# Fitting an antibody to a helix-turn-helix domain

At the start of one of the target's helices sits an arginine, its positive charge met by acidic side chains of an antibody's light chain. The target is a helix-turn-helix domain-containing protein from Streptomyces, and the binder is an antibody Fv.

Target sequence: MSTRTYRLEDPGLLRRLMQRTGDGRAVSIRGLAEATGVHHSTIGHLLTGQQETASEDLAQAIADRVGVDLAILWIQDGRTARSLRRLVMTA

Starting design: VH: EVQLVESGGGLVQPGRSLRLSCTTSGFKFKYVSMSWFRQAPGKGLEWVGFIKDKLDNYTAEYAAFVKGRFTISRDDSRSIAYLQMTSLKPEDTAVYYCSRGLELGSYYEYWGQGTLVTVSS VL: DILMTQTPLSLSVTPGQPASISCKSSQSLLDSDGYNLLYWYLQKPGQSPQLLIYEASNRYSGVPERFSGSGSGTDFTLKIRRVEAEDVGVYYCMQSLQTPVTFGQGTKVEIK

A model of the two together, with the target as the first chain:
């Protein structure tokens, strides 16, 4: 089982990418929530930094919708030293 | 957890100045816009203005009644928004609230407890 | 400016009975994506405003099911199916489609 989580270090970068996605069109908070299958409050809380992390699936879906590689927006979140050692080997 | 705390209210004479502070925690202040609202005793809620974040060049907008007397500013390093009020009038007597948003069309889900400004001789 | 008009301005309700509050805007509150940027707040005595309904019809987290919002464009309604003592306070509608952000005058709900 992999329960990797990712940290959004720069909500400002996400907001900027939402204004001009990879195809040049903007996507709203509601549009991004719809495309990624989450409630729009989740996107809002990521953008405010109230929520700092997301699941691997959500982080990937957000990156895909705005048209960038996962690593542009997301850093794999820190875990316990034991947990991190195992997950690093599978990433 | 999200917290917003307004401070700096008090009794002041007409024509004087007062600066209110909105101290925040539980989110990344530098990525949000900040609004000020007010409520005169026994009256309804009224929007005072907002200030956007750095990505939008800290632009601010104000309600018409402000007429250049109030200025909204922010200190992103301290996570504080300010409302500088000058040329205060008795009609400015109100409880002042701050709240955060992200963009036009935001709803304001977190409000501070408010700080009372009384403008009286 | 978008004028927001609430009716009634005061409402006295027997506990357990329904309450209905109207909010009318001077122009449509639909945004370009088809969302109504209309919000309902409750201000209980001595407290700050709290969000009840966002985008006309969606209950905010933790809001009891007895609250519901409806309407579109310029005509909106907040309903409380069975008023409880804790529902006492002043209800405001708010639009955030454009600046200035504007509120209705408020509807004071009391238990008789």
């Amino acid at each position: 089982m992999s329960t990797r989580t990712y940290r959004l270090e720069d909500p400002g970068l996400l907001r900027r990418l939402m204004q001009r996605t990879g195809d040049g069109r903007a996507v709203s908070i509601r549009g991004l929530a719809e495309a990624t299958g989450v409630h729009h409050s989740t996107i809002g809380h990521l953008l405010t930094g109230q929520q700092e992390t997301a699941s691997e699936d959500l982080a990937q879906a957000i990156a895909d919708r705005v048209g960038v590689d996962l690593a542009i927006l997301w850093i794999q979140d820190g875990r316990t030293a034991r947990s991190l050692r195992r997950l690093v080997m599978t990433a | 957890e999200v917290q917003l705390v307004e401070s700096g209210g008090g009794l002041v004479q007409p024509g004087r100045s007062l600066r209110l502070s909105c101290t925040t925690s539980g989110f990344k202040f530098k990525y949000v816009s900040m609004s000020w609202f007010r409520q005169a005793p026994g009256k309804g809620l009224e929007w005072v203005g907002f200030i956007k974040d750095k990505l939008d060049n800290y632009t601010a907008e104000y309600a018409a009644f402000v007429k250049g007397r109030f200025t909204i500013s922010r200190d992103d390093s301290r996570s504080i928004a300010y409302l500088q009020m000058t040329s205060l009038k008795p009609e400015d007597t109100a409880v002042y609230y701050c709240s955060r948003g992200l963009e036009l069309g935001s709803y304001y889900e977190y409000w501070g407890q408010g700080t009372l400004v009384t403008v009286s001789s | 400016d978008i004028l927001m008009t609430q009716t009634p301005l005061s409402l006295s309700v027997t506990p357990g009975q329904p309450a209905s509050i109207s909010c009318k805007s001077s122009q449509s509150l639909l945004d370009s994506d088809g969302y109504n940027l209309l919000y309902w707040y409750l201000q209980k005595p001595g407290q700050s405003p709290q969000l009840l309904i966002y985008e006309a019809s969606n209950r905010y987290s933790g809001v009891p099911e007895r609250f519901s919002g409806s309407g579109s464009g310029t005509d909106f309604t907040l309903k409380i199916r069975r008023v409880e003592a804790e529902d006492v306070g002043v209800y405001y509608c708010m639009q955030s489609l454009q600046t200035p952000v504007t509120f209705g005058q408020g509807t004071k709900v009391e238990i008789k």

Every structure and outcome here is a computed prediction, with no experiment behind it. Binder residues carry H: or L: for the heavy or light chain, and target residues have no prefix. Numbering runs sequentially along each chain rather than following an antibody scheme.

That arginine is Arg30, which initially forms salt bridges with L:Asp31 and L:Glu55. The heavy chain pairs H:Asp53 and H:Asp56 with Arg15 and covers the patch around Thr48 and Gln50. Each step below applies replacements to the working design, meaning the best one so far.

## Step 1: H:K28L/H:E109D

The variant H:K28L/H:E109D is predicted to be strongly affinity-lowering. H:Lys28 rests against Pro11 and Gly49 and shares a backbone hydrogen bond with Thr48, while H:Glu109 grazes His45. Leucine could in principle keep a backbone bond, but the variant cannot be placed reliably on the target, so the cause is unclear. The starting design stays.

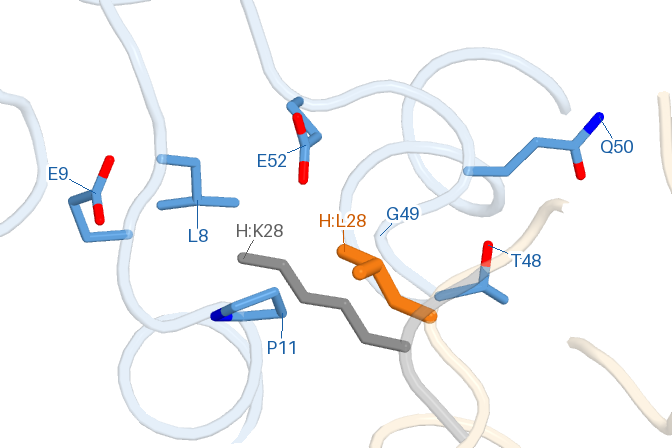
H:K28L laid onto the earlier pose near Pro11, Thr48 and Gly49, with the old side chain gray, the new one orange and target residues blue. In every panel, a dashed line is a polar contact in that particular model; the text follows the consensus of the predictions, so the two can differ.

## Step 2: H:R100Y/H:L102I/L:D33G/L:N58W

Applied to the working design, H:R100Y/H:L102I/L:D33G/L:N58W is predicted to favor binding. H:Tyr100 still leans on Thr48, though without the arginine's hydrogen bond to Gln50. H:Ile102 keeps Leu47 and Thr48 but leaves Gly44, and L:Gly33 gives up a faint touch on Ser28.

L:Trp58 reaches His40, where asparagine had no lasting contact. Added aromatic packing plausibly outweighs the losses, though no replacement is tested alone. All four carry forward.

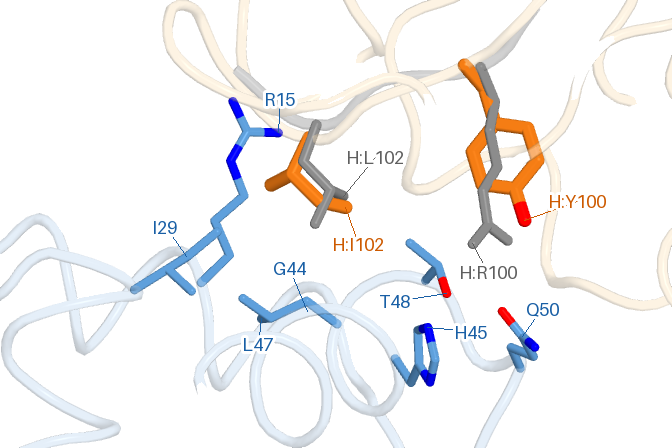
H:L102I and H:R100Y beside Gly44, Leu47, Thr48 and Gln50.

## Step 3: H:K28H/H:V32S/H:I102Q/H:Y110T

In the H:K28H/H:V32S/H:I102Q/H:Y110T variant, the binder's predicted hold is far weaker. No dependable pose emerges, so only the old contacts offer clues. Polar side chains replace H:Val32 and H:Ile102, the nonpolar cover over Leu47 and Thr48. The salt bridge H:Lys28 now makes with Glu52 is also at risk, as is H:Tyr110's hydrogen bond to Gln50. The set is dropped.

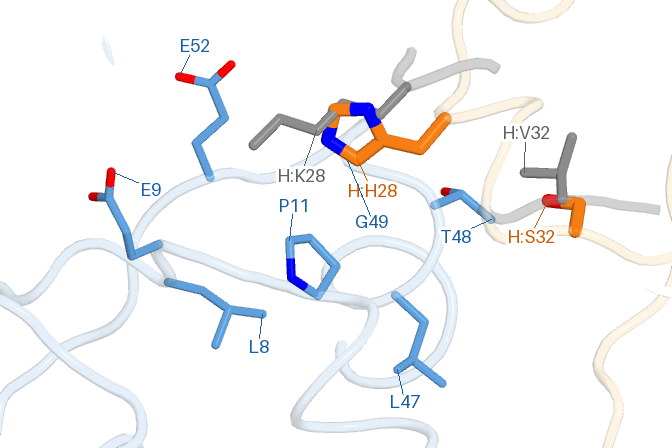
H:K28H and H:V32S near Pro11, Thr48 and Glu52.

## Step 4: H:G101H/L:G33D

After H:G101H/L:G33D, modelled binding deteriorates sharply. The restored L:Asp33 just brushes Ser28, and neither glycine nor histidine at H:101 steadily touches the target. Elsewhere, H:Lys28 loses its salt bridge to Glu52. Glycine permits backbone shapes that other residues resist, so histidine may distort CDR-H3, the third heavy-chain binding loop. The working design is unchanged.

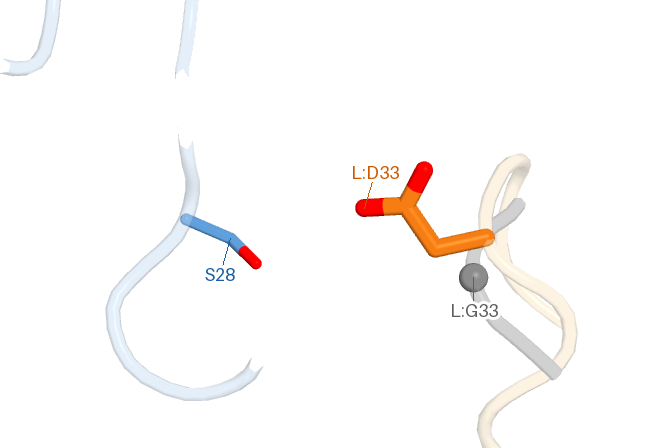
L:G33D next to Ser28.

## Step 5: H:D53N/H:Y107T/H:Y110K/L:L37V

One would expect H:D53N/H:Y107T/H:Y110K/L:L37V to bind much more weakly than the working design. Neutral H:Asn53 reduces a salt bridge with Arg15 to a glancing touch, and H:Lys110 loses the tyrosine's packing and hydrogen bond at Gln50. The smaller H:Thr107 and L:Val37 shed marginal contacts, and H:Lys28 leaves Pro11. The losses at Arg15 and Gln50 seem the likeliest causes, and nothing is kept.

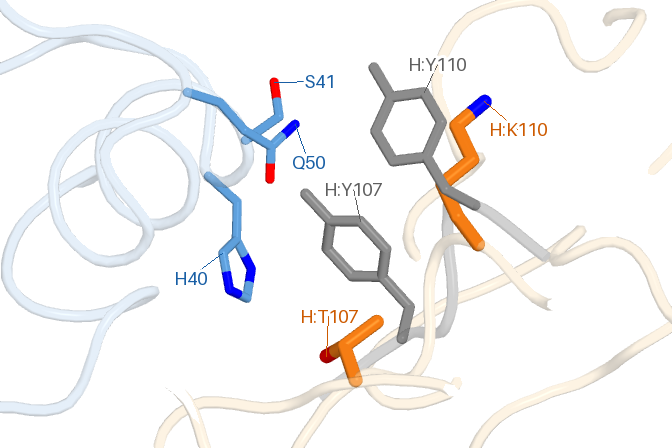
H:Y110K and H:Y107T with His40, Ser41 and Gln50.

## Step 6: H:S106P/L:L37R

Compared with the working design, H:S106P/L:L37R is predicted to reduce affinity. Neither serine nor proline at H:106 engages the target. L:Leu37 only skims Arg30, but L:Arg37 brings a positive charge close to it, which may be repulsive in this particular pose. H:Lys28 also loses its bridge to Glu52. The pair is set aside.

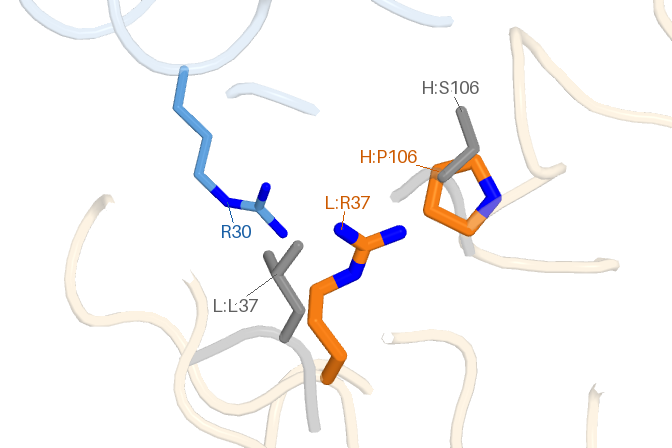
L:L37R and H:S106P, shown with Arg30.

## Step 7: H:G26D/H:L55F/L:Y35D/L:W58R

The prediction marks H:G26D/H:L55F/L:Y35D/L:W58R as strongly affinity-lowering. Beforehand, H:Gly26 grazes Gln50, H:Leu55 lies along Arg15 and Arg16, L:Tyr35 lies against Arg30 while hydrogen-bonding to Glu34, and L:Trp58 meets His40. Trading those light-chain rings for charges probably sacrifices packing, and L:Asp35 might repel Glu34. With no trustworthy pose, that remains conjecture. The variant is discarded.

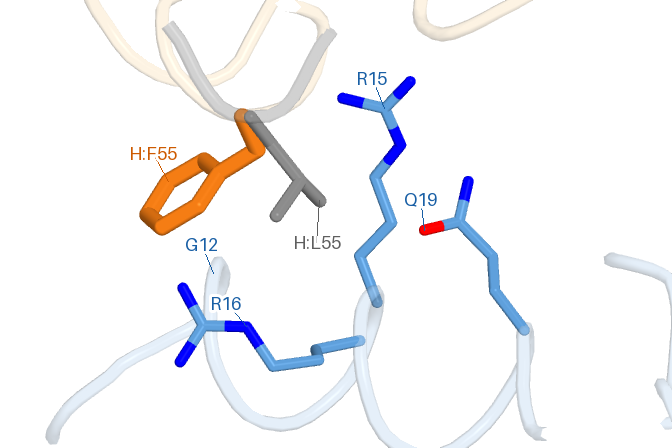
H:L55F laid onto the earlier pose beside Gly12, Arg15, Arg16 and Gln19.

## Step 8: H:F27P/H:Y31R/H:I102L/L:L37H

Applied to the working design, H:F27P/H:Y31R/H:I102L/L:L37H is expected to heavily disfavor binding. It removes the H:Phe27 ring from Gln50 and the H:Tyr31 ring from Pro11 and Gly12, along with the hydroxyl that bonds to Asp10. The other changes look milder, since leucine originally occupied H:102 and L:Leu37 hardly meets Arg30. The new pose is too uncertain to confirm this reading, and none carries forward.

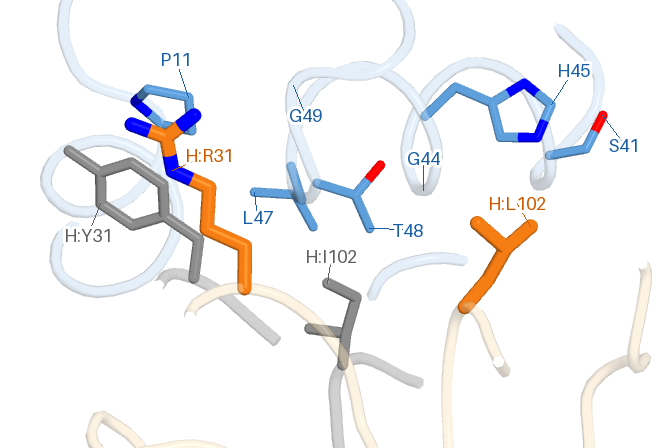
H:Y31R and H:I102L near Pro11, Leu47 and Thr48.

## Step 9: H:K28V/H:Y31V/H:D53E/L:Y35W

With H:K28V/H:Y31V/H:D53E/L:Y35W, the binder's computed grip is much weaker. The complex cannot be modelled with confidence, but short valines seem unlikely to match lysine's reach to Glu52 or tyrosine's cover of Pro11 and Gly12. Glutamate lengthens Arg15's acidic partner, and tryptophan lacks the hydroxyl L:Tyr35 offers Glu34. The working design stands.

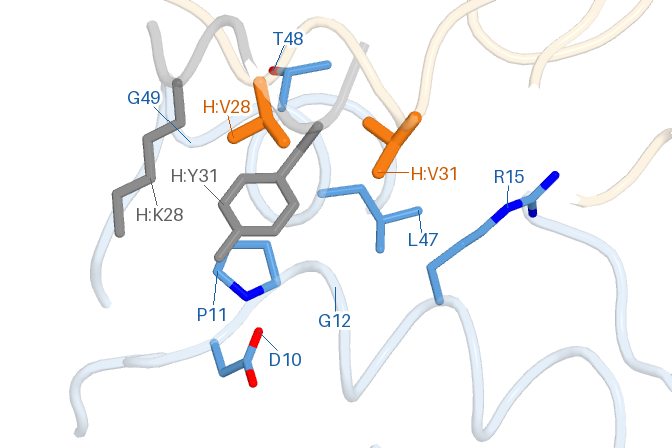
H:K28V and H:Y31V around Asp10, Pro11, Gly12 and Thr48.

## Step 10: H:G105E/L:G33D/L:L37R/L:S61I

After H:G105E/L:G33D/L:L37R/L:S61I, predicted binding improves. Previously idle positions join in: H:Glu105 nestles against Ile29 and hydrogen-bonds to its backbone, L:Asp33 bonds to Ser28, and L:Ile61 meets His39. Ile29 begins a helix, where exposed backbone NH groups typically welcome a carboxylate.

Nearby, L:Tyr54 gains Arg30, L:Tyr60 gains His40 and L:Trp58 bonds to His39, although H:Lys28 leaves Pro11. L:Arg37 now grazes Ser28 instead of approaching Arg30. Both L:L37R and L:G33D appeared in losing variants, so a set's outcome need not describe each member. All four are adopted.

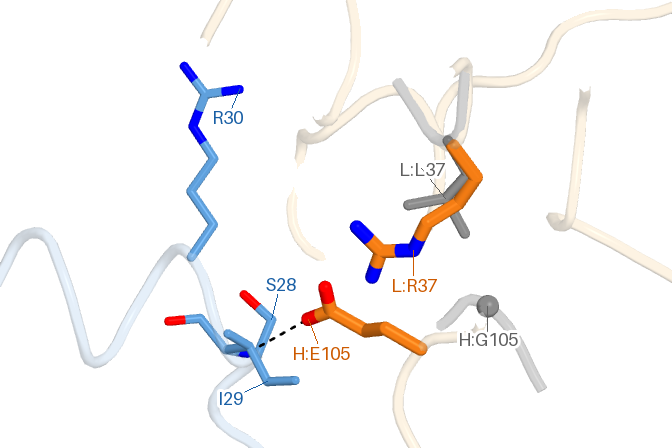
H:G105E and L:L37R beside Ser28, Ile29 and Arg30, with the old binder laid onto the new pose.

## Step 11: H:Y31L/H:D53Y/H:Y110Q/L:Y54D

One would expect H:Y31L/H:D53Y/H:Y110Q/L:Y54D to bind far less tightly than the working design. H:Leu31 still covers Pro11 and Gly12, but H:Tyr53 exchanges the Arg15 salt bridge for a hydrogen bond, and H:Gln110 lets go of Gln50. L:Asp54 contacts His39 and His40 without the tyrosine's packing against Arg30, and the Glu52 bridge disappears. New contacts, including a bond from H:Tyr100 to Gln50, apparently cannot compensate. The set is dropped.

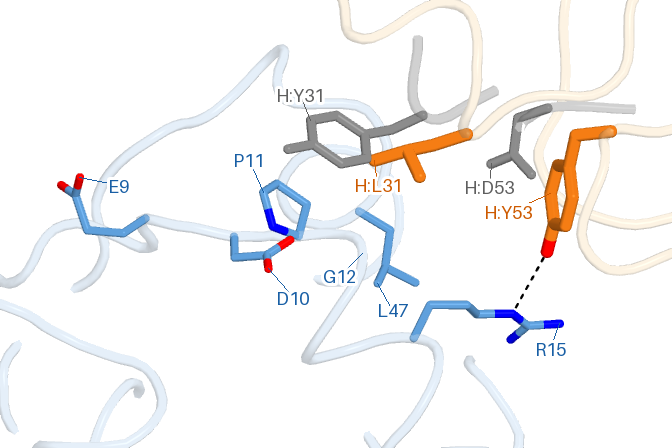
H:Y31L and H:D53Y near Pro11, Gly12 and Arg15.

## Step 12: H:E109Q/H:Y110L

Relative to the working design, H:E109Q/H:Y110L is predicted to reduce affinity greatly. H:Glu109 by now hydrogen-bonds to His45, which glutamine merely brushes. H:Leu110, with neither ring nor hydroxyl, loses Gln50, as does H:Phe27. H:Tyr100 again picks up a bond to Gln50, but light-chain bonds to Ser28 and Glu34 vanish, suggesting a shift across the interface. Neither replacement stays.

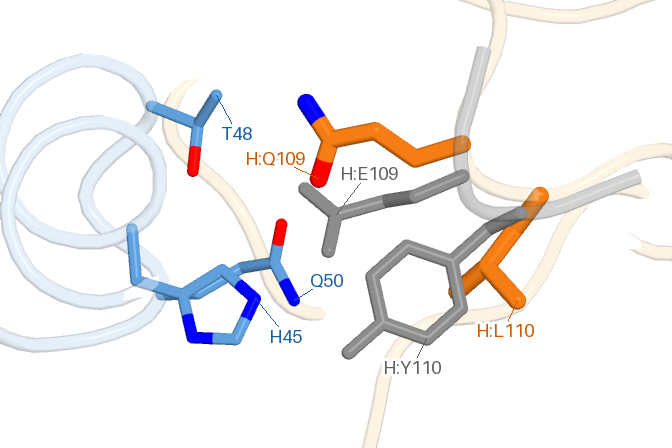
H:E109Q and H:Y110L with His45, Thr48 and Gln50.

## Step 13: H:Y100I/L:Y35S

The H:Y100I/L:Y35S variant is computed to be severely affinity-lowering. H:Tyr100 sits against Thr48, and L:Tyr35 spans Arg30 and Glu34. Isoleucine offers less surface, and serine is probably too short to bridge that span despite its hydroxyl. No reliable pose is available to check either idea, and both tyrosines remain.

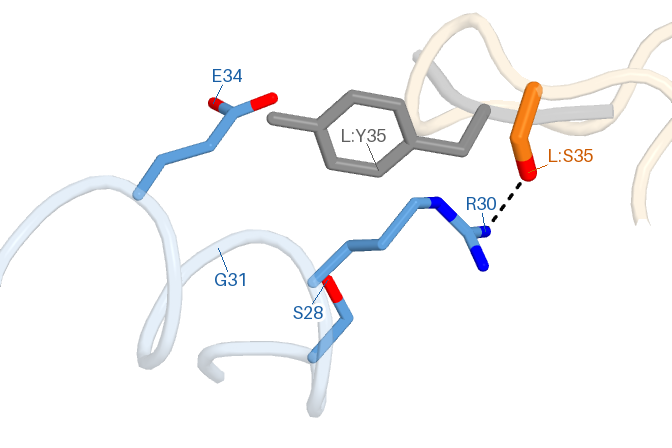
L:Y35S beside Ser28, Arg30 and Glu34.

## Step 14: H:S106P/L:N36S

Applied to the working design, H:S106P/L:N36S is expected to favor binding. Neither position has a steady target contact before or after. L:Asp33 gains packing against Ser28, but the contacts explain little else. Proline restricts the backbone and might steady the loop next to H:Glu105, which was absent in step 6, though L:Ser36 could equally be responsible. Both carry forward.

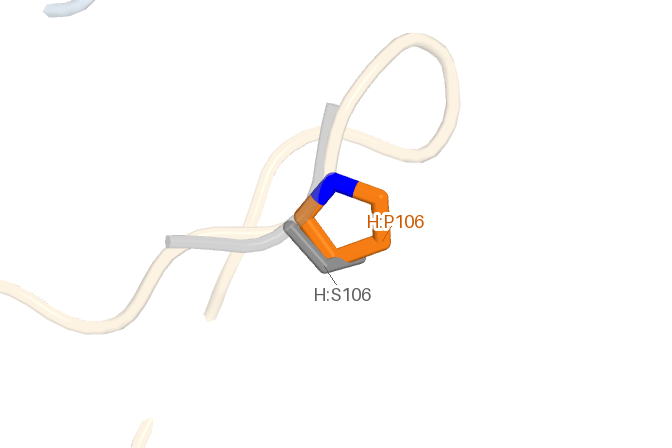
H:S106P, with no target residue close enough to be drawn.

## Step 15: H:V32L/H:E103D/H:E109D/L:W58R

In the H:V32L/H:E103D/H:E109D/L:W58R variant, the predicted hold on the target is far weaker. H:Leu32 keeps Thr48, and H:Asp103 turns a slight contact with Arg15 into a salt bridge. However, the shorter H:Asp109 misses His45, and L:Arg58 keeps Arg30 and His40 while surrendering tryptophan's contacts with Ala33, Glu34 and His39. H:Tyr110's bond to Gln50 also goes. These losses presumably outweigh the new charge pair, and the set is rejected.

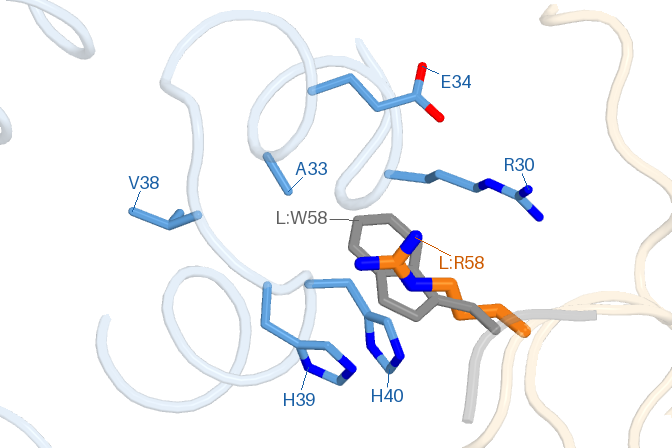
L:W58R among Arg30, Ala33, Glu34, His39 and His40.

## The resulting design

The best design is the one from step 14, which has a confidently modelled interface and is predicted to bind far better than the start. It carries H:R100Y/H:L102I/H:G105E/H:S106P and L:N36S/L:L37R/L:N58W/L:S61I, with L:33 back at its original aspartate.

Final design: VH: EVQLVESGGGLVQPGRSLRLSCTTSGFKFKYVSMSWFRQAPGKGLEWVGFIKDKLDNYTAEYAAFVKGRFTISRDDSRSIAYLQMTSLKPEDTAVYYCSYGIELEPYYEYWGQGTLVTVSS VL: DILMTQTPLSLSVTPGQPASISCKSSQSLLDSDGYSRLYWYLQKPGQSPQLLIYEASWRYIGVPERFSGSGSGTDFTLKIRRVEAEDVGVYYCMQSLQTPVTFGQGTKVEIK

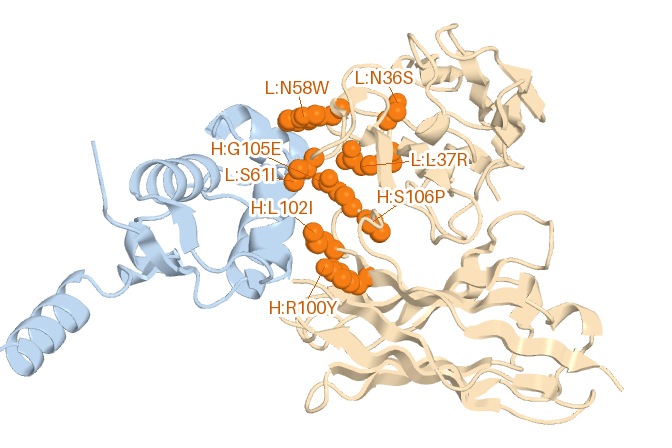
The whole final complex, with the target pale blue, the binder pale orange and side chains that differ from the start as orange spheres.

## What this target wants

Because replacements always come in groups, preferences at single positions are inferences. Around Arg30, His39 and His40, the predictions favor aromatic rings: L:Tyr35, L:Tyr54, L:Trp58 and L:Tyr60. They also favor well-placed acids, with L:Glu55 at Arg30, H:Asp53 and H:Asp56 at Arg15, L:Asp33 and H:Glu105 at Ser28 and Ile29, and H:Glu109 long enough to reach His45.

Around Thr48, the favored designs supply nonpolar surface through H:Val32, H:Tyr100 and H:Ile102. They keep H:Phe27 and H:Tyr110 against Gln50, H:Tyr31 over Pro11, and the long, positive H:Lys28 beside Glu52.

The predictions disfavor sets that swap these rings for small or charged side chains, remove the charge at H:53, shorten or neutralize H:Glu109, or add bulk at H:Gly101. Every variant that replaces H:Lys28, H:Tyr31, H:Tyr110 or L:Tyr35 is predicted to bind far more weakly, while the improved designs keep those residues and extend the interface around them.